User: The target is the divalent-cation tolerance protein CutA from Methylococcaceae.

Target sequence: MQECVVLSTSPDPDTARNLARRLVELELAACVNVIPGIESHYRWNGALECESEHLLLIKTHESRLIALEREIRKMVPYETPEFLVLPMKGGSEDYLAWMRQGLGLEVGS

Starting nanobody, numbered sequentially: QVQLVESGGGLVQAGGSLRLSCAASGRTLSDYAIAWFRQAPGKEREFVAAVKRSGNTFYADSVKGRFTISRDNAKNTVFLQMNSLKPEDTAVYYCAAPSPREALTKVSSRYYWGQGTQVTVSS

In silico complex, binder last:
């Protein structure tokens, strides 16, 4: 019963766009926001690194998470792709209903 | 650390085929994602194909449908089968082992790189 936002990243705009389209087509996401121009700062091999990436905010439901992660791992060219699940504490009723319809879930009215 | 060696390059006529090999010394390639890059004279090194540890594959648009990347864990080797070769495929081909956090499709000085093997496609 839990709507959630999944955070993931893409190394380039074509991958981000193709993934976003595919996730909505498969009803694994109701909506995907693609945010270009993020900086990812991390430690690698003893050094601090910075990479430019695209952030994806994936509006989905907990029932979709296994298939969603599988599709992301298939399409994103990272060996360890970002997949962070943020449960939604709430949202407006009509927006949440719209999300469930886009995911092919039964809509209560 | 892993040390990578490419082989299988050579001269081939347009429309022909070659199979490149990427082998590791002292380490198991099954622990790494492996990517192929190429560099033509006067150009930047560019992505060609990659295979994850899971077996998932990625291809540059320019080679999709013509090139196939595969791994043979029994031989500790990753192969790049190149079919329908074109003169624009002429380049030095490199295999690389990116880190888990780096994009397989981007050049990075942080990768473990092979020495390269020359592929020349004549018209």
């Amino acid at each position: 019963m839990q709507e959630c936002v999944v955070l993931s990243t893409s190394p380039d705009p074509d991958t981000a766009r193709n993934l976003a389209r595919r996730l909505v087509e498969l009803e694994l996401a109701a909506c995907v926001n693609v945010i270009p121009g993020i900086e990812s700062h991390y430690r690698w091999n003893g050094a601090l690194e910075c990479e430019s990436e695209h952030l994806l905010l994936i509006k989905t439901h907990e029932s979709r998470l296994i298939a969603l992660e599988r599709e992301i791992r298939k399409m994103v060219p990272y060996e360890t792709p970002e997949f962070l699940v943020l449960p939604m504490k709430g949202g407006s009723e009509d927006y949440l209903a719209w999300m469930r319809q886009g995911l092919g879930l039964e809509v209560g009215s | 650390q892993v040390q990578l060696v490419e082989s299988g390059g050579g001269l081939v006529q347009a429309g022909g085929s070659l199979r490149l090999s990427c082998a590791a010394s002292g380490r198991t390639l099954s622990d790494y994602a492996i990517a192929w890059f190429r560099q033509a004279p006067g150009k930047e090194r560019e992505f060609v194909a990659a295979v994850k540890r899971s077996g998932n594959t990625f291809y540059a648009d320019s080679v999709k449908g013509r090139f196939t990347i595969s791994r043979d864990n029994a031989k500790n080797t990753v192969f790049l089968q190149m079919n329908s070769l074109k003169p624009e495929d002429t380049a030095v081909y490199y295999c690389a082992a990116p880190s888990p956090r780096e994009a397989l499709t981007k050049v990075s000085s942080r990768y473990y790189w092979g020495q390269g093997t020359q592929v020349t496609v004549s018209s």

Reply: All structures and binding outcomes here are computed predictions, not measurements.

User: The binder's Leu104, in CDR3, packs against target Pro77, and their backbones hydrogen-bond. What is the predicted consequence of p.Leu104Ala?

Reply: Essentially unaltered binding, so the starting design remains the incumbent. Alanine loses the packing but keeps the backbone bond, suggesting that the leucine side chain is dispensable.

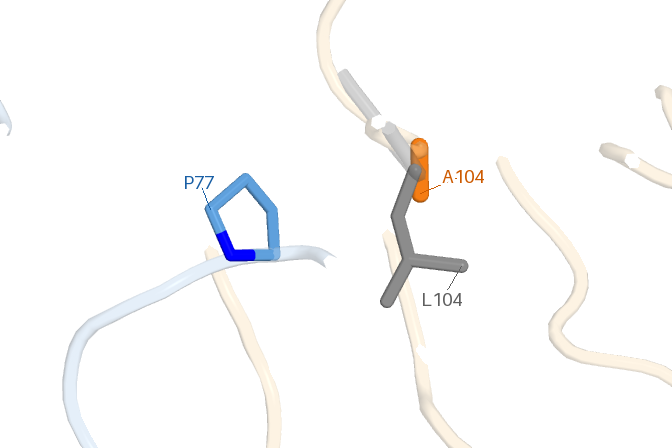
p.Leu104Ala beside target Pro77, with the old side chain gray, the new orange and target residues blue. Each close-up shows one of several predicted models, with close polar atoms joined by dashes; the text follows the consensus of the predictions, so the two can differ.

User: In CDR2, Asn56 hydrogen-bonds to target Arg73's backbone, and Phe58 rests on target Lys74 through Pro77. True or false: p.Asn56Glu/p.Phe58Trp would favor binding.

Reply: False; it is predicted to disfavor binding and is dropped. No reliable pose emerges. Added charge or bulk may fit poorly here, but neither change is isolated.

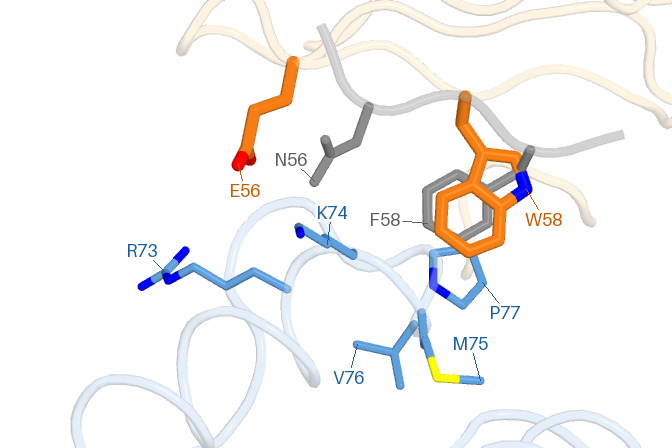
p.Asn56Glu/p.Phe58Trp beside target Arg73 through Pro77.

User: CDR3's Glu102 only grazes target Tyr42, Pro77 and Tyr78. Hypothetically, would p.Glu102Lys make binding worse or better?

Reply: Better, by prediction, and it becomes the incumbent. Lysine packs against target Glu51 and forms a salt bridge with it, while binder Arg110 loses its own bridge there. A positive charge probably suits this acidic strand better than a negative one.

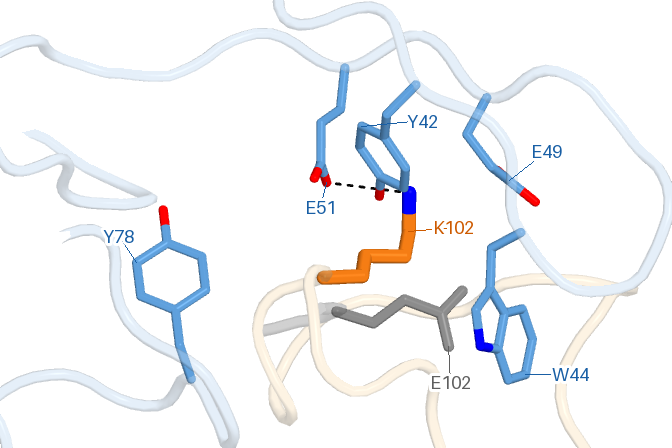
p.Glu102Lys near target Tyr42, Glu49 and Glu51.

User: CDR1's Ala33 touches target Glu79, Lys102 pairs with target Glu51, and Lys106 contacts target Pro11 and Ser52. In the model, does p.Ala33Lys/p.Lys102Leu/p.Lys106Leu tighten or loosen the complex?

Reply: It loosens the modelled complex greatly, leaving no trustworthy pose. Leucines cannot supply the lysines' polar bonds, and Lys33 may crowd the interface.

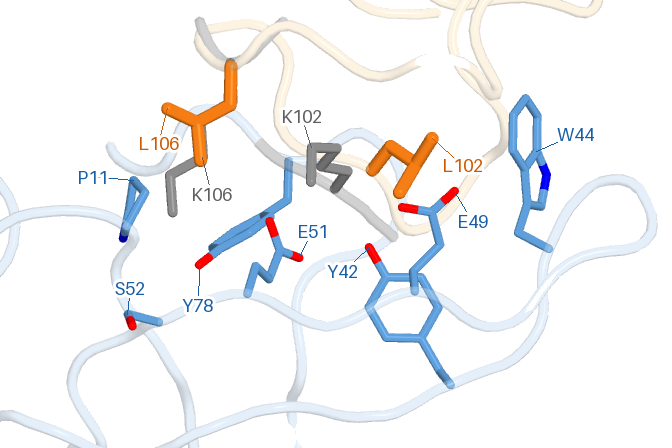
p.Lys102Leu/p.Lys106Leu laid onto the incumbent's pose, near target Pro11, Glu51 and Ser52.

User: CDR3's Ser99 lies against target Trp44, with Ala33 and Lys102 as before. Summarise the effect of p.Ala33Asn/p.Ser99Met/p.Lys102His.

Reply: Sharply reduced predicted binding, without a dependable pose. Shorter, mostly neutral histidine is probably a poor partner for target Glu51, though the other changes may contribute.

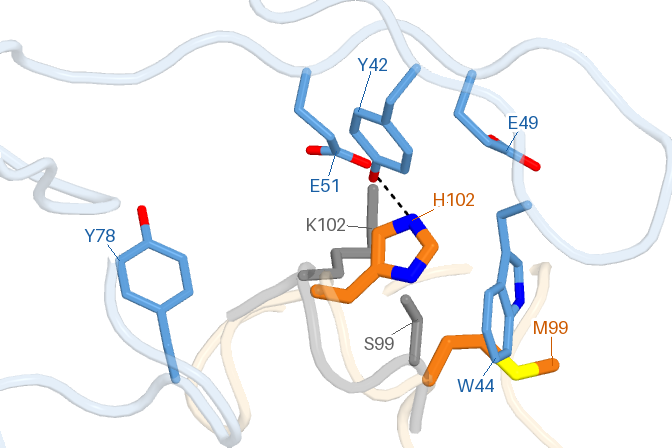
p.Ser99Met/p.Lys102His near target Trp44, Glu49 and Glu51.

User: The binder's Phe58, Leu104 and Thr105 all meet target Pro77. True or false: p.Phe58Leu/p.Leu104Glu/p.Thr105Val would favor binding.

Reply: False; the model strongly disfavors it and cannot place it confidently. Losing the aromatic ring and bringing a charge beside the proline could both hurt.

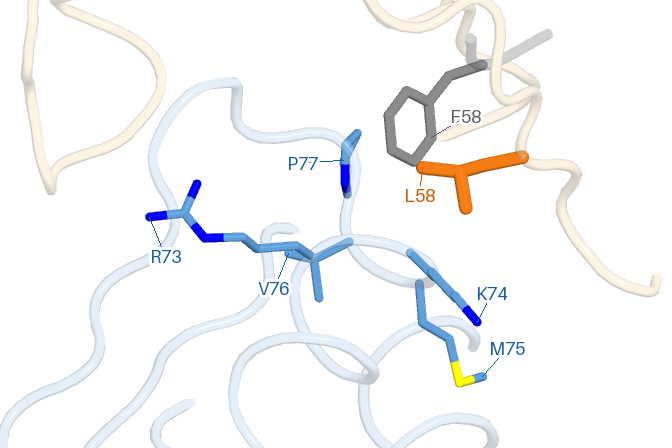
p.Phe58Leu beside target Arg73 through Pro77.

User: CDR3's Tyr112 brushes target Trp44 and Asn45. Would p.Tyr112Phe make binding worse or better?

Reply: Neither, by prediction, so the incumbent stays. Phenylalanine packs against both residues, to no evident benefit.

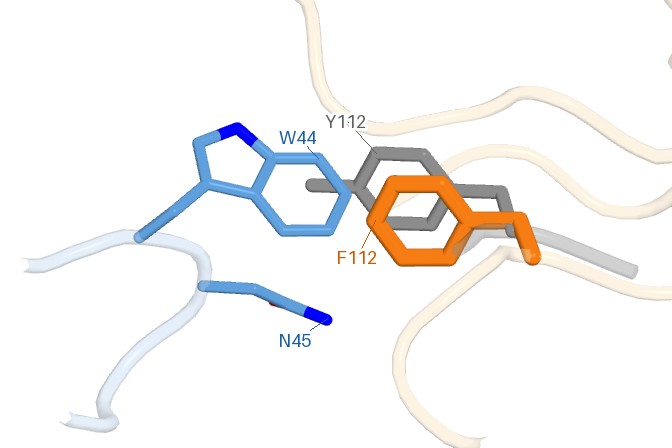
p.Tyr112Phe beside target Trp44 and Asn45.

User: CDR2's Arg53 makes a salt bridge and backbone bond with target Glu79. In CDR3, Arg101 rests on target Tyr42, and Tyr111 has no lasting contact. Does p.Arg53Asn/p.Arg101Trp/p.Tyr111Ile tighten or loosen the complex?

Reply: It loosens the modelled complex and is dropped. Asn53 keeps the backbone bond but not the bridge, Trp101 settles against target Trp44 and Thr80, and Ile111 stays uninvolved. Removing positive charge from an acidic surface may be the cost.

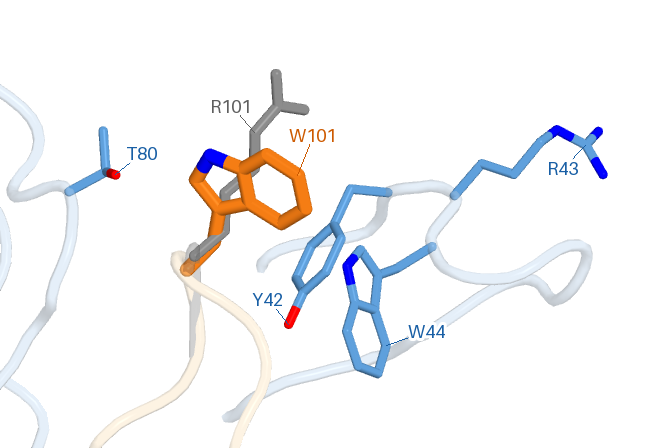
p.Arg101Trp near target Tyr42, Trp44 and Thr80.

User: In CDR3, Pro98 skims target Trp44, while Arg110 contacts target Asn45 and Ala47 and pairs with target Glu49. Summarise the effect of p.Pro98Ile/p.Arg110Asn.

Reply: Reduced predicted binding. Ile98 remains marginal, while Asn110 loses the packing and offers target Glu49 only a hydrogen bond. That plausibly explains the decline, even though binder Lys102 gains a salt bridge there.

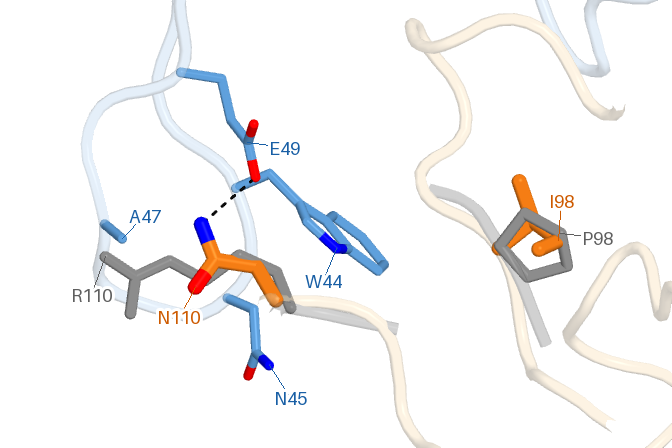
p.Pro98Ile/p.Arg110Asn near target Trp44, Asn45, Ala47 and Glu49.

User: Asn56 still bonds to target Arg73's backbone, and Leu104 sits on target Pro77. True or false: p.Asn56Val/p.Leu104Ala would favor binding.

Reply: True in the model, making this the incumbent. Valine trades the hydrogen bond for packing on target Lys74, presumably along its nonpolar stem, and Ala104 keeps its backbone bond. Ala104 alone was neutral in the starting design, which points tentatively to valine.

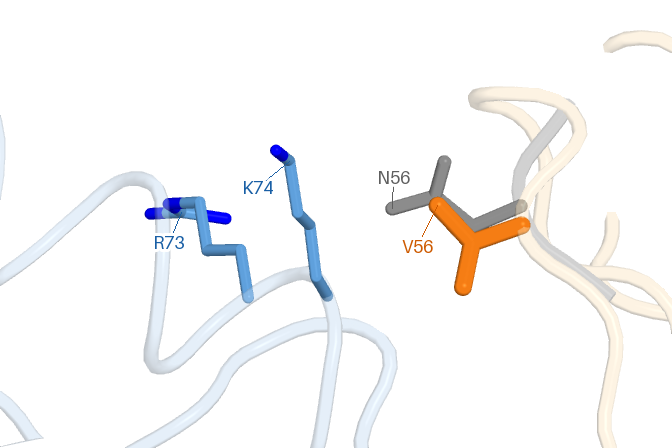
p.Asn56Val beside target Arg73 and Lys74.

User: Arg53 pairs with target Glu79, Pro98 now lacks steady contact, and Ser99 touches target Trp44. Would p.Arg53Gly/p.Pro98Ile/p.Ser99Gln make binding worse or better?

Reply: Better, by prediction, and all three carry forward. Gly53 keeps only the backbone bond, so that salt bridge appears expendable. Ile98 makes no stable contact, and Gln99 stays on target Trp44. Binder Arg101 gains a bond to target Thr80's backbone, and Lys102 a bridge to target Glu49, hinting that CDR3 seats better.

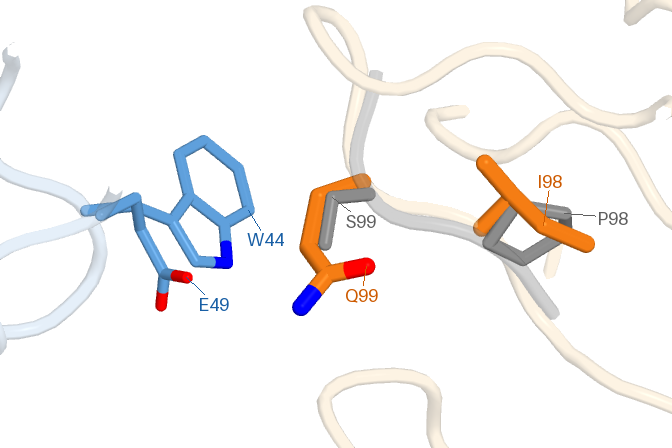
p.Pro98Ile/p.Ser99Gln near target Trp44 and Glu49.

User: Val56 touches target Lys74, and Lys106 bonds to the backbones of target Pro11 and Ser52. Arg101 engages target Thr9, Tyr42, Glu53 and Thr80. Does p.Val56Tyr/p.Arg101Val/p.Lys106Val tighten or loosen the complex?

Reply: It loosens the modelled complex drastically, and no credible pose remains. Valines lack the reach and polar tips of arginine and lysine, a likely cause, though Tyr56's bulk could also matter.

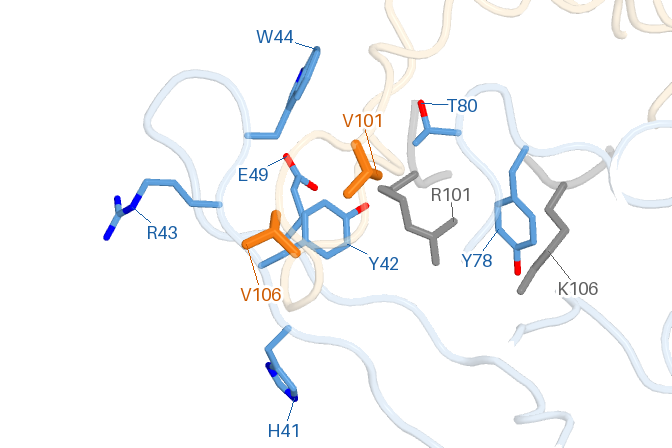
p.Arg101Val/p.Lys106Val laid onto the incumbent's pose, near target Tyr42, Glu49 and Thr80.

User: Val56 packs against target Lys74, and Gln99 against target Trp44. Summarise the effect of p.Val56Asn/p.Gln99Ser.

Reply: Greatly reduced predicted binding. Ser99 still touches target Trp44, but Asn56 hardly reaches target Arg73 or Lys74 and does not recover its hydrogen bond. Both residues served in earlier incumbents, so their value seems to depend on the surrounding changes.

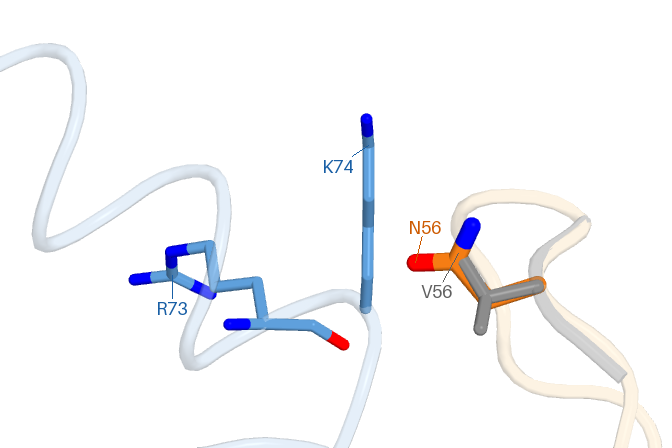
p.Val56Asn beside target Arg73 and Lys74.

User: CDR1's Tyr32 grazes target Trp44 and Glu79, while Ile34 and Tyr111 make no lasting contact. True or false: p.Tyr32Phe/p.Ile34Met/p.Tyr111His would favor binding.

Reply: True, as predicted, and it becomes the incumbent. Phe32 packs against target Trp44, and binder Gln99 and Lys102 gain contacts with target Glu49 and Cys50, respectively. Aromatic packing may help, but Met34 and His111, still without steady contacts, could act indirectly.

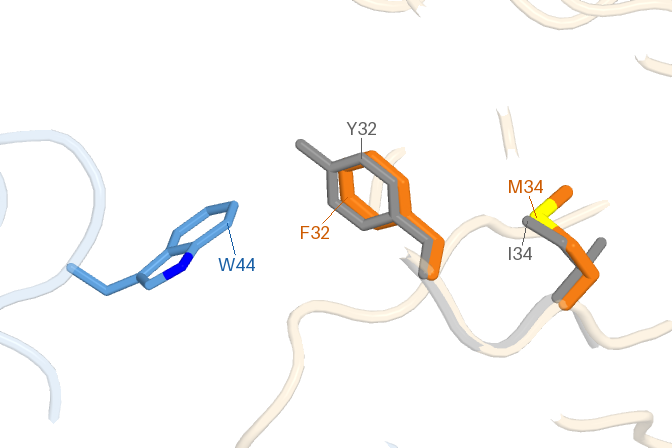
p.Tyr32Phe/p.Ile34Met with target Trp44.

User: Phe32 and Pro100 lie against target Trp44, and Pro100's backbone bonds to target Glu79 and Thr80. CDR2's Lys52 bonds to the backbones of target Arg73, Val76 and Tyr78. Would p.Phe32Arg/p.Lys52Tyr/p.Pro100Tyr make binding worse or better?

Reply: Far worse, by prediction, with no reliable pose. Tyrosine probably cannot mimic lysine's amino group among those carbonyls, and replacing proline may unsettle CDR3.

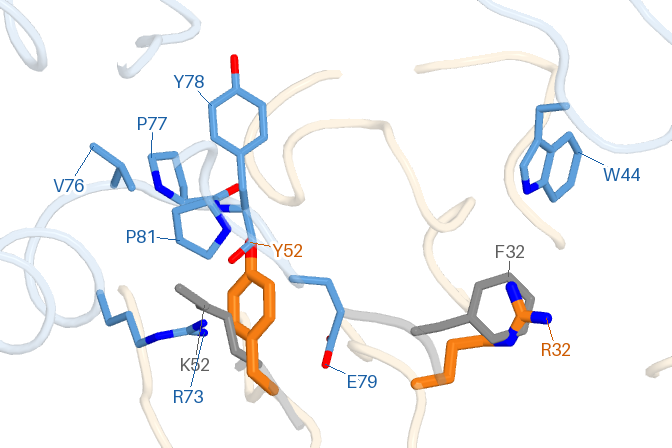
p.Phe32Arg/p.Lys52Tyr near target Trp44, Arg73, Val76 and Tyr78.

User: Arg101 forms a salt bridge with target Glu53, hydrogen-bonds to target Thr9 and Thr80, and packs against target Tyr42. Does p.Arg101Asp tighten or loosen the complex?

Reply: It loosens the modelled complex severely. Aspartate loses those interactions and merely brushes target Tyr78 and Thr80, while binder Pro100 loses its packing on target Trp44. This lone change suggests that the site needs a long, positive side chain.

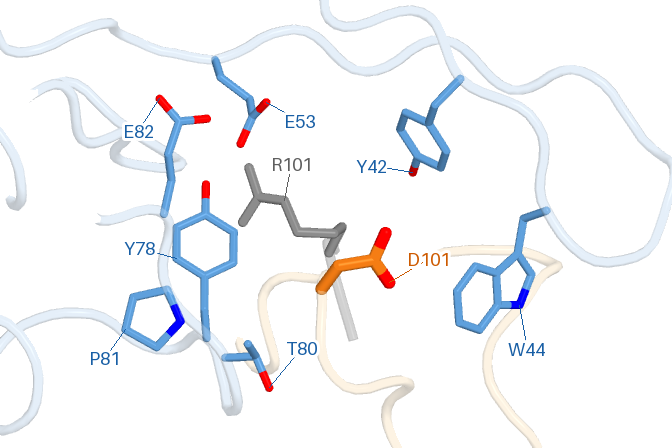
p.Arg101Asp near target Tyr42, Glu53, Tyr78 and Thr80.

User: Which design is best overall, and what does this target want?

Reply: The incumbent carrying p.Tyr32Phe/p.Ile34Met/p.Arg53Gly/p.Asn56Val/p.Pro98Ile/p.Ser99Gln/p.Glu102Lys/p.Leu104Ala/p.Tyr111His has a confidently modelled interface and is predicted to bind far better than the start.

Final sequence: QVQLVESGGGLVQAGGSLRLSCAASGRTLSDFAMAWFRQAPGKEREFVAAVKGSGVTFYADSVKGRFTISRDNAKNTVFLQMNSLKPEDTAVYYCAAIQPRKAATKVSSRHYWGQGTQVTVSS

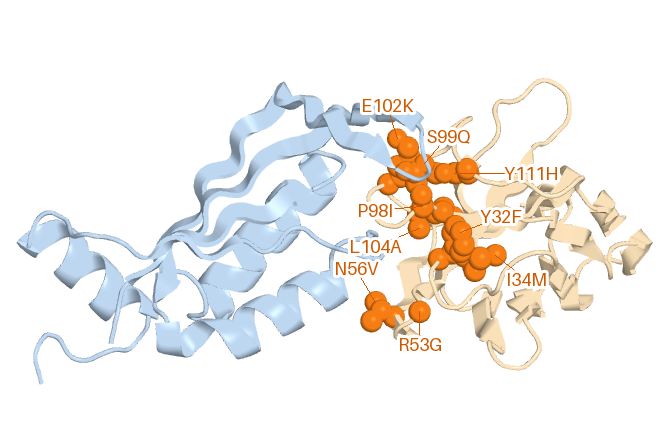
The final complex, with the target pale blue, the binder pale orange and changed side chains as orange spheres.

The predictions favor long, positive side chains facing target Glu49, Glu51 and Glu53. Single changes support binder Arg101 and Lys102, with less direct evidence for Arg110. Grouped changes suggest keeping binder Lys52 and Lys106 for bonds to the target backbone.

They also favor packing: binder Phe32, Gln99 and Pro100 on target Trp44, Val56 on target Lys74, and Phe58 on target Met75 through Pro77. Binder positions 53 and 104 can be small, since their backbones do the bonding.

The predictions argue against acidic residues at binder positions 101 and 102 and, less certainly, against stripping CDR3's other positive charges or adding bulk at positions 52, 56 and 100.